The target is the fourth RRM domain of Protein painting of fourth, from Drosophila melanogaster.

Target sequence: CSLYVGNIPFNMTTSAIKAYFANAMRVDIGVLKREKRARYAFVRYASPDQTMEAFKELVDSPLNSRTLTVRYRRL

Starting minibinder sequence: SLEEIRQELEDDAHDALRMLINNGASEDEAKYMTQLMIDDRLALIAEDDGYNYRATLSYDADTGETIVDAERVN

Predicted starting complex, target first:
């Protein structure tokens, strides 16, 4: 039950990003170095219902004037 | 250029796979989630330069090698 979240503003701290996904079991955060200099995260939730709810809230969310991209694993 | 895109994707994919595996993901989960990152990256690149791209991630567990194969599709 995992999401990929992209286009996270490069200037956000690891702590700020993790706080944004407060209901997540696990947040793994990385950075895209060369082209966009954006951050990304792999976010794990405890259930498919929590994952779907998070997906719907995140796909429309602006964050510091950026629109997040969100993808999920299909089974 | 296509080779620059391929190399950037491969570098980013290597970092993502290592992070996920180091943090407890299975190889199958790490590969799947890293492919989602690649797909997202390709969509952004296509928006910038107007070409569509396809990329495929391969991970060799025996050597730890990460390979991304990329191509323009139109």
């Amino acid at each position: 039950c995992s999401l990929y979240v992209g286009n996270i503003p490069f200037n956000m701290t690891t702590s700020a990003i993790k706080a944004y996904f407060a209901n997540a079991m696990r947040v793994d955060i990385g950075v895209l170095k060369r082209e966009k200099r954006a951050r990304y995260a792999f976010v794990r939730y405890a259930s498919p219902d929590q994952t779907m709810e998070a997906f719907k809230e995140l796909v429309d969310s602006p964050l510091n004037s950026r629109t997040l991209t969100v993808r999920y694993r299909r089974l | 250029s296509l080779e620059e895109i391929r190399q950037e994707l491969e570098d980013d994919a290597h970092d993502a796979l290592r992070m996920l595996i180091n943090n407890g993901a299975s190889e199958d989960e790490a590969k799947y989630m890293t492919q989602l990152m690649i797909d997202d990256r390709l969509a952004l690149i296509a928006e910038d330069d107007g070409y569509n791209y396809r990329a495929t991630l391969s991970y060799d567990a025996d050597t730890g090698e990460t390979i991304v194969d990329a191509e323009r599709v139109n």

Every structure and binding outcome described here was predicted computationally, and none was measured.

The first variant combined L20->N in the binder's first helix with Y32->L in its second, and performed about as well in silico as the starting design. N20 still lay against target F42, and the binder's new leucine rested on target R73 as the tyrosine had. Binder M19 lost contact with target I29 and Y40, with no evident net cost. Neither mutation was kept.

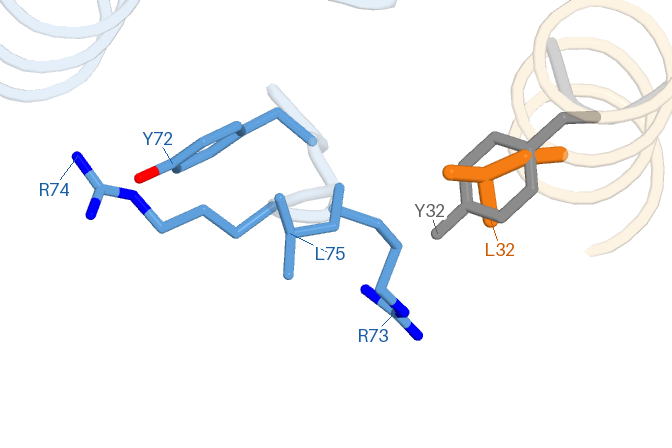
Y32->L beside target Y72, R73, R74 and L75, with the old side chain in gray, the new one in orange and the target's residues in blue. Throughout, dashed lines are the polar contacts of just the one model drawn; only those that persist from model to model count as bonds in the text.

With E4->R, D11->E and L44->Q, the next variant outperformed the starting design in silico. Binder position 4 had no stable contact before or after. Position 11 went from grazing target R34 to grazing K33, and Q44 came just within reach of target E35. A longer acidic side chain plausibly suits the basic K33–R34 loop, but such faint contacts do not explain the gain. This became the working design.

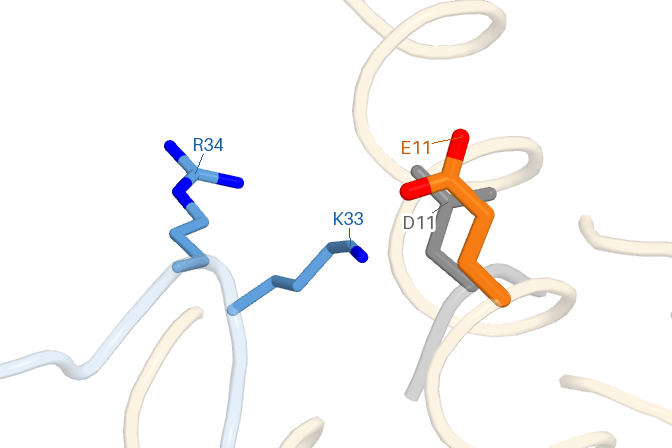
D11->E near target K33 and R34.

E11->R, Y32->S and L36->F together left performance in silico essentially unchanged. Binder R11 settled against target K33 despite their like charges. S32 still touched target R73 but lacked the tyrosine's hydrogen bond to the R74 backbone. F36 kept the leucine's contacts with target Y4, R71 and Y72 and added R73, so this spot appeared to have room for a ring. The working design stayed as it was.

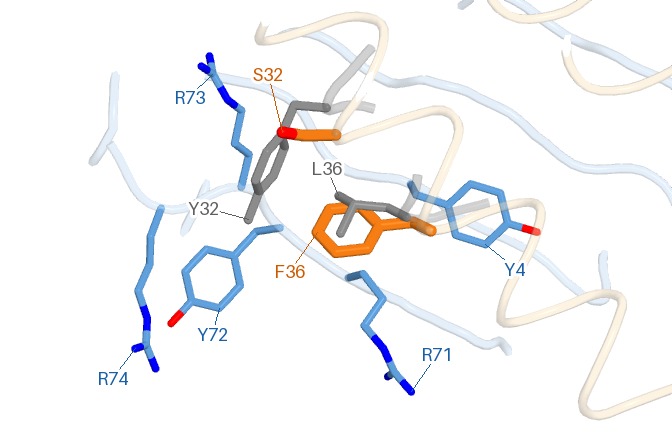
L36->F and Y32->S with target Y4, R71, Y72, R73 and R74.

A variant carrying M19->I and D40->E underperformed the working design in silico and was dropped. Binder M19 had stretched across target D28, I29, Y40 and F42, whereas the shorter, branched isoleucine reached only D28. In the second helix, E40 preserved the aspartate's hydrogen bond to target T69 and salt bridge with R71, but lost the hydrogen bond to Y4. Either poorer fit against the target's β-sheet could account for the decline.

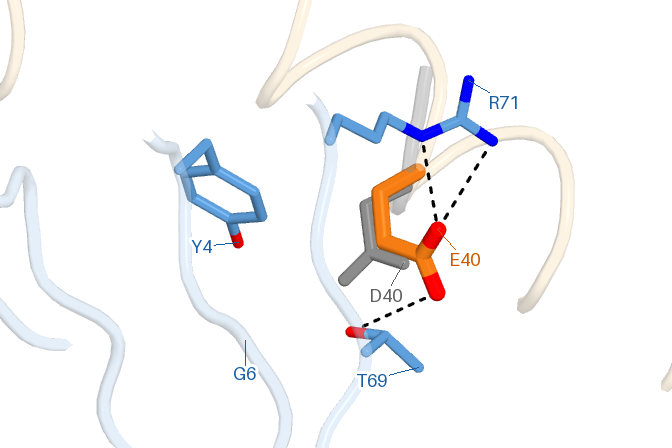
D40->E among target Y4, G6, T69 and R71.

The pair E29->D and L36->R underperformed in silico. Shortening binder residue 29 exchanged a hydrogen bond to target S2 for a salt bridge with R73. R36 stayed on target Y4 and R71 but no longer touched Y72, and binder D40 lost its salt bridge with R71. A positive charge may sit poorly so near the target's arginines, although the two mutations were not separated. Both were discarded.

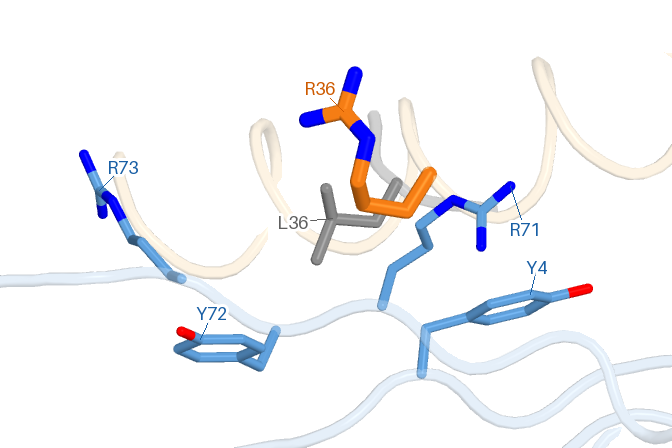
L36->R beside target Y4, R71, Y72 and R73.

Next came R4->E, Q35->R and D49->S, which outperformed the working design in silico. The restored glutamate at binder position 4 just brushed target R34, while positions 35 and 49 had no lasting target contact in either form. Elsewhere, binder M37 gained contact with target F42, and binder D40 lost its salt bridge with R71. Better charge matching near R34 may have helped, but the contacts offer no clear cause. All three mutations were carried forward.

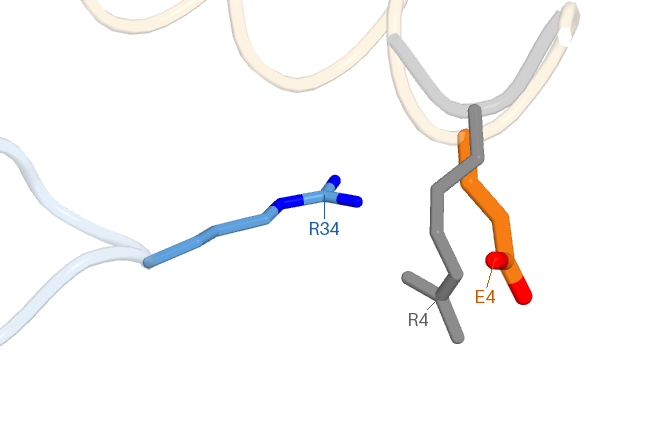
R4->E near target R34.

Introducing E4->P, Q7->N and N23->H made no appreciable difference in silico. Binder P4 grazed target R34 as the glutamate had, and N7 gave up an equally faint contact with it. H23 reproduced the asparagine's packing and hydrogen bonds with target R26 and D28, suggesting that another polar side chain could do the same job. The variant was not adopted.

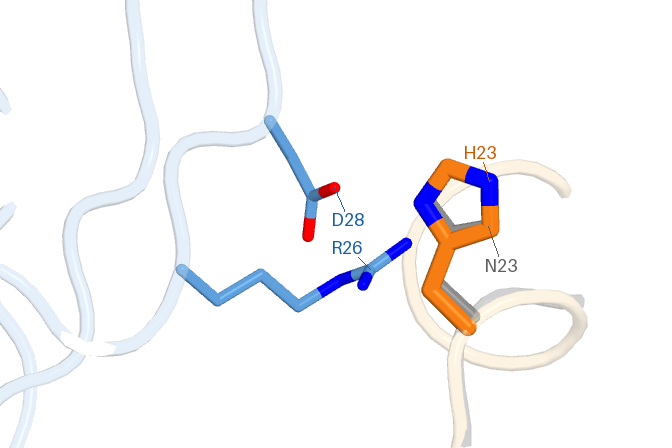
N23->H against target R26 and D28.

The combination of E11->Y, L20->M and T34->I underperformed by a wide margin in silico. Binder E11, which by now formed a salt bridge with target R34, gave way to an uncharged ring lying on K33. M20 remained on target F42, and I34 lost the threonine's marginal contact with it. Binder D28 and E29 also lost their salt bridges with target R73, though E29 found target R44. Disrupted charge pairing is a plausible cause, but arginine had been tolerated at position 11, so that site alone is a doubtful explanation. The working design was retained.

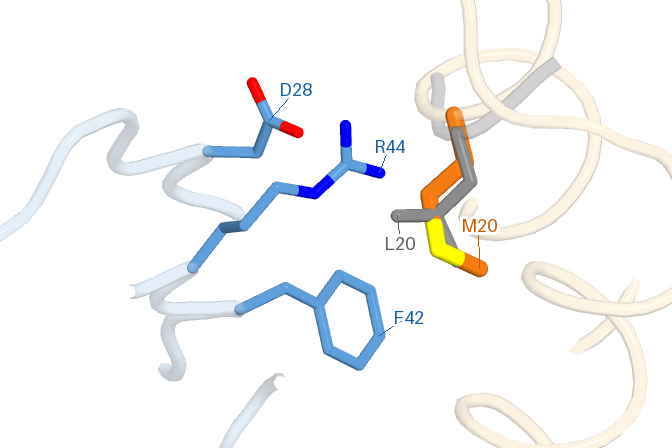
L20->M with target D28, F42 and R44.

Y32->Q with Q44->I underperformed the working design in silico and was set aside. Binder Y32 had lain on target R73 and hydrogen-bonded to the R74 backbone, whereas the glutamine touched L75 instead. I44 lost a slight contact with target L32. Binder D28 and E29 again parted from target R73. Leucine and serine at position 32 had both stayed on R73 without a net penalty, so that contact may matter more than the aromatic ring itself.

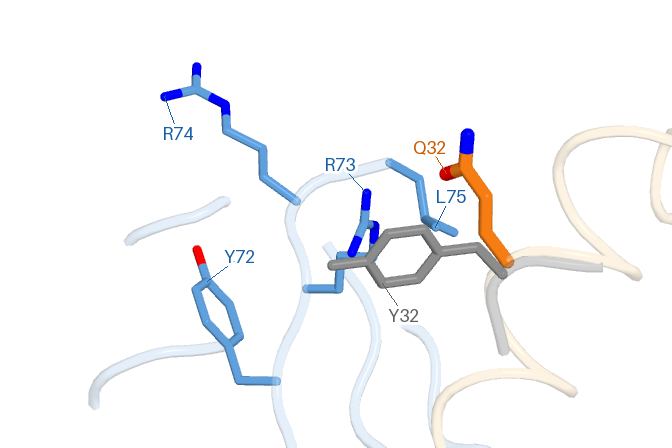
Y32->Q alongside target Y72, R73, R74 and L75.

H14->R and N23->R, both in the first helix, yielded a variant that outperformed the working design in silico. Binder position 14 made no steady target contact with either side chain. R23 kept the packing on target R26 and D28 and replaced the asparagine's hydrogen bonds with a salt bridge to D28. That pairing may have outweighed the nearby positive charge of target R26, though R14 could have contributed indirectly. Binder R41 also gained contact with target L32. This variant became the working design.

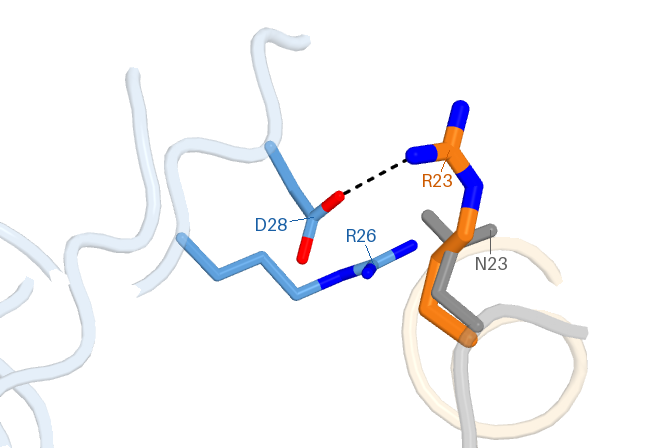
N23->R beside target R26 and D28.

In silico, the variant with D15->N, R23->Q and D40->E underperformed severely. Neutralizing binder position 15 removed its salt bridge with target K33. Q23 reached more of the target, including S2, F42 and R44, but could not form the salt bridge with D28. E40 held on to target T69 while losing the hydrogen bond to Y4 and the salt bridge with R71. The new contacts apparently could not make up for the lost charge pairs, and none of the mutations was kept.

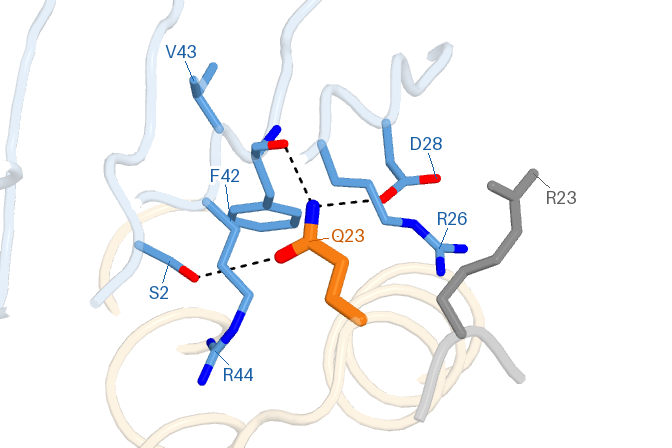
R23->Q among target S2, R26, D28, F42, V43 and R44.

Pairing R23->K with R41->E gave a variant that underperformed in silico. Although still positive, binder K23 touched target D28 without forming a salt bridge, and hydrogen-bonded to R26 through its own backbone. E41 stayed on target L32 but left E35, as might be expected of like charges. Binder E11 and D15 also lost their salt bridges with target R34 and K33. Both arginines remained in the working design.

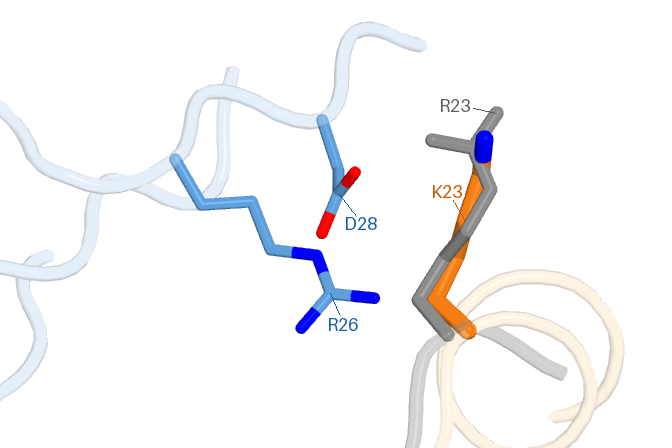
R23->K next to target R26 and D28.

M19->T, L36->Y and R41->F together strongly underperformed the working design in silico. Binder M19 had covered target D28, I29, G30, Y40 and F42, and threonine reached only D28, just as isoleucine had. Y36 kept the leucine's contacts and added a hydrogen bond to the backbone of target Y72. F41 touched target L32 but not E35. With phenylalanine tolerated earlier at position 36, suspicion falls more on positions 19 and 41, though the tyrosine cannot be cleared. The variant was discarded.

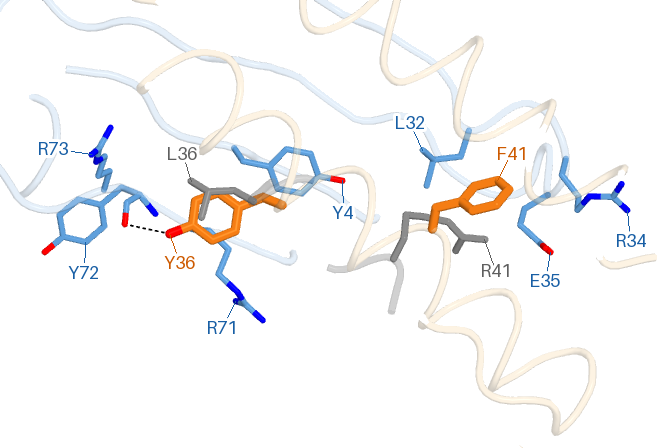
L36->Y and R41->F with target Y4, L32, E35, R71 and Y72.

The set Q7->E, Y32->D and M33->I heavily underperformed in silico, despite a new salt bridge between binder E7 and target R34. D32 only skimmed target R73 and L75, and binder D28 and E29 lost their salt bridges with R73. Binder M33 had spanned target S2, L3, Y4 and F42, while isoleucine touched only S2 and F42. A long, flexible side chain probably covers this part of the sheet better than a branched one. The working design was unchanged.

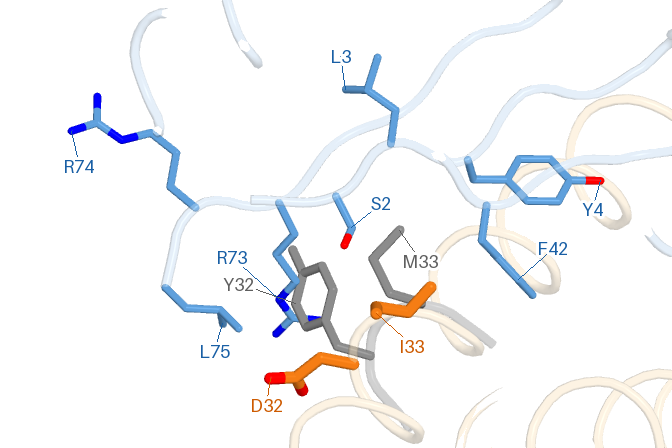
M33->I and Y32->D with target S2, L3, Y4, F42 and R73.

With A16->R and L20->F, the binder greatly underperformed in silico and shifted on the target. Its small A16 had sat against target F42, whereas the arginine reached toward L32 and formed a salt bridge with E35. F20 still touched target F42, but binder E8 and D12 lost their contacts with the target's L32–R34 loop. Enlarging two side chains over F42 probably crowded the first helix out of place. Neither mutation was retained.

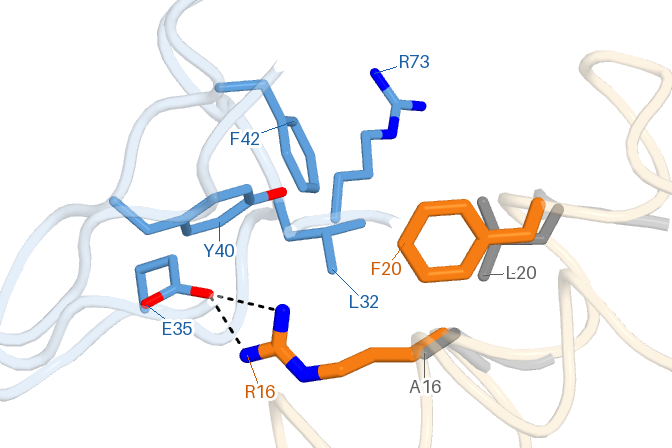
A16->R and L20->F with target L32, E35, Y40, F42 and R73, the old binder laid onto the new pose.

A variant with Q7->G, E11->S and M19->S fell far short of the working design, underperforming it in silico. Binder G7 lost a faint contact with target R34, and glycine can also destabilize a helix. S11 hydrogen-bonded to target K33 but gave up the salt bridge with R34. S19 had no stable target contact at all, leaving the methionine's patch uncovered, which was probably a major cost. These mutations were dropped.

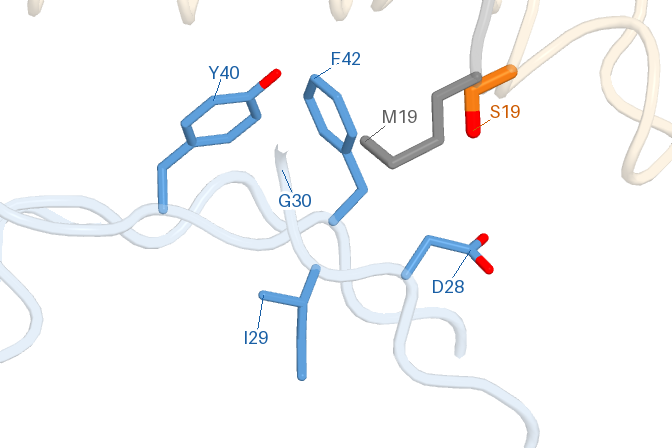
M19->S facing target D28, I29, G30, Y40 and F42.

The best design overall was therefore the one reached with H14->R and N23->R. It also carried D11->E, Q35->R, L44->Q and D49->S, with position 4 back at its original glutamate. It far outperformed the starting design in silico, and its interface was predicted with confidence.

Final sequence: SLEEIRQELEEDARDALRMLINRGASEDEAKYMTRLMIDDRLAQIAEDSGYNYRATLSYDADTGETIVDAERVN

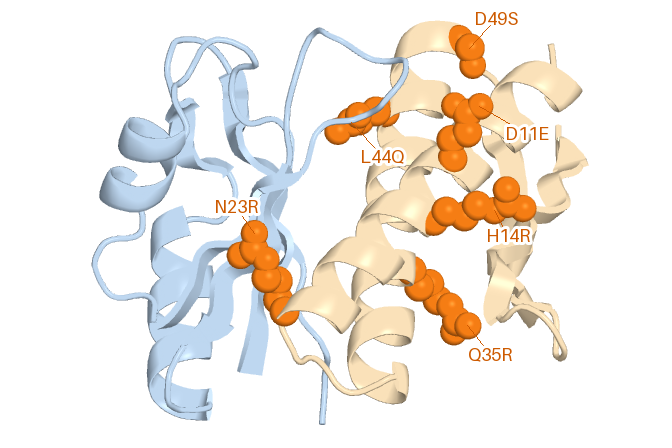
The whole final complex, with the target in pale blue, the binder in pale orange and side chains that differ from the start as orange spheres.

For this target, the predictions favor two helices laying nonpolar side chains across the sheet around target Y4, Y40 and F42. That core consists of long methionines at binder positions 19, 33 and 37, a small alanine at 16, and leucines at 20 and 36. Asparagine at 20 and phenylalanine at 36 were tolerated. Around the core, the predictions favor matched charges: binder E11 and D15 facing target R34 and K33, binder R23 facing target D28, binder R41 near target E35, and binder D28 and E29 facing target R73. Binder position 32 appears to need contact with R73, and position 40 an aspartate that hydrogen-bonds to both target Y4 and T69.

The predictions disfavor short or branched replacements for M19 and M33, added bulk over target F42, a positive charge at binder position 36, glutamate at 40, and giving up the arginines at 23 and 41. Because every variant combined mutations, these preferences are inferences from recurring patterns and contacts. A new salt bridge or hydrogen bond did not rescue the variants that also gave up core packing.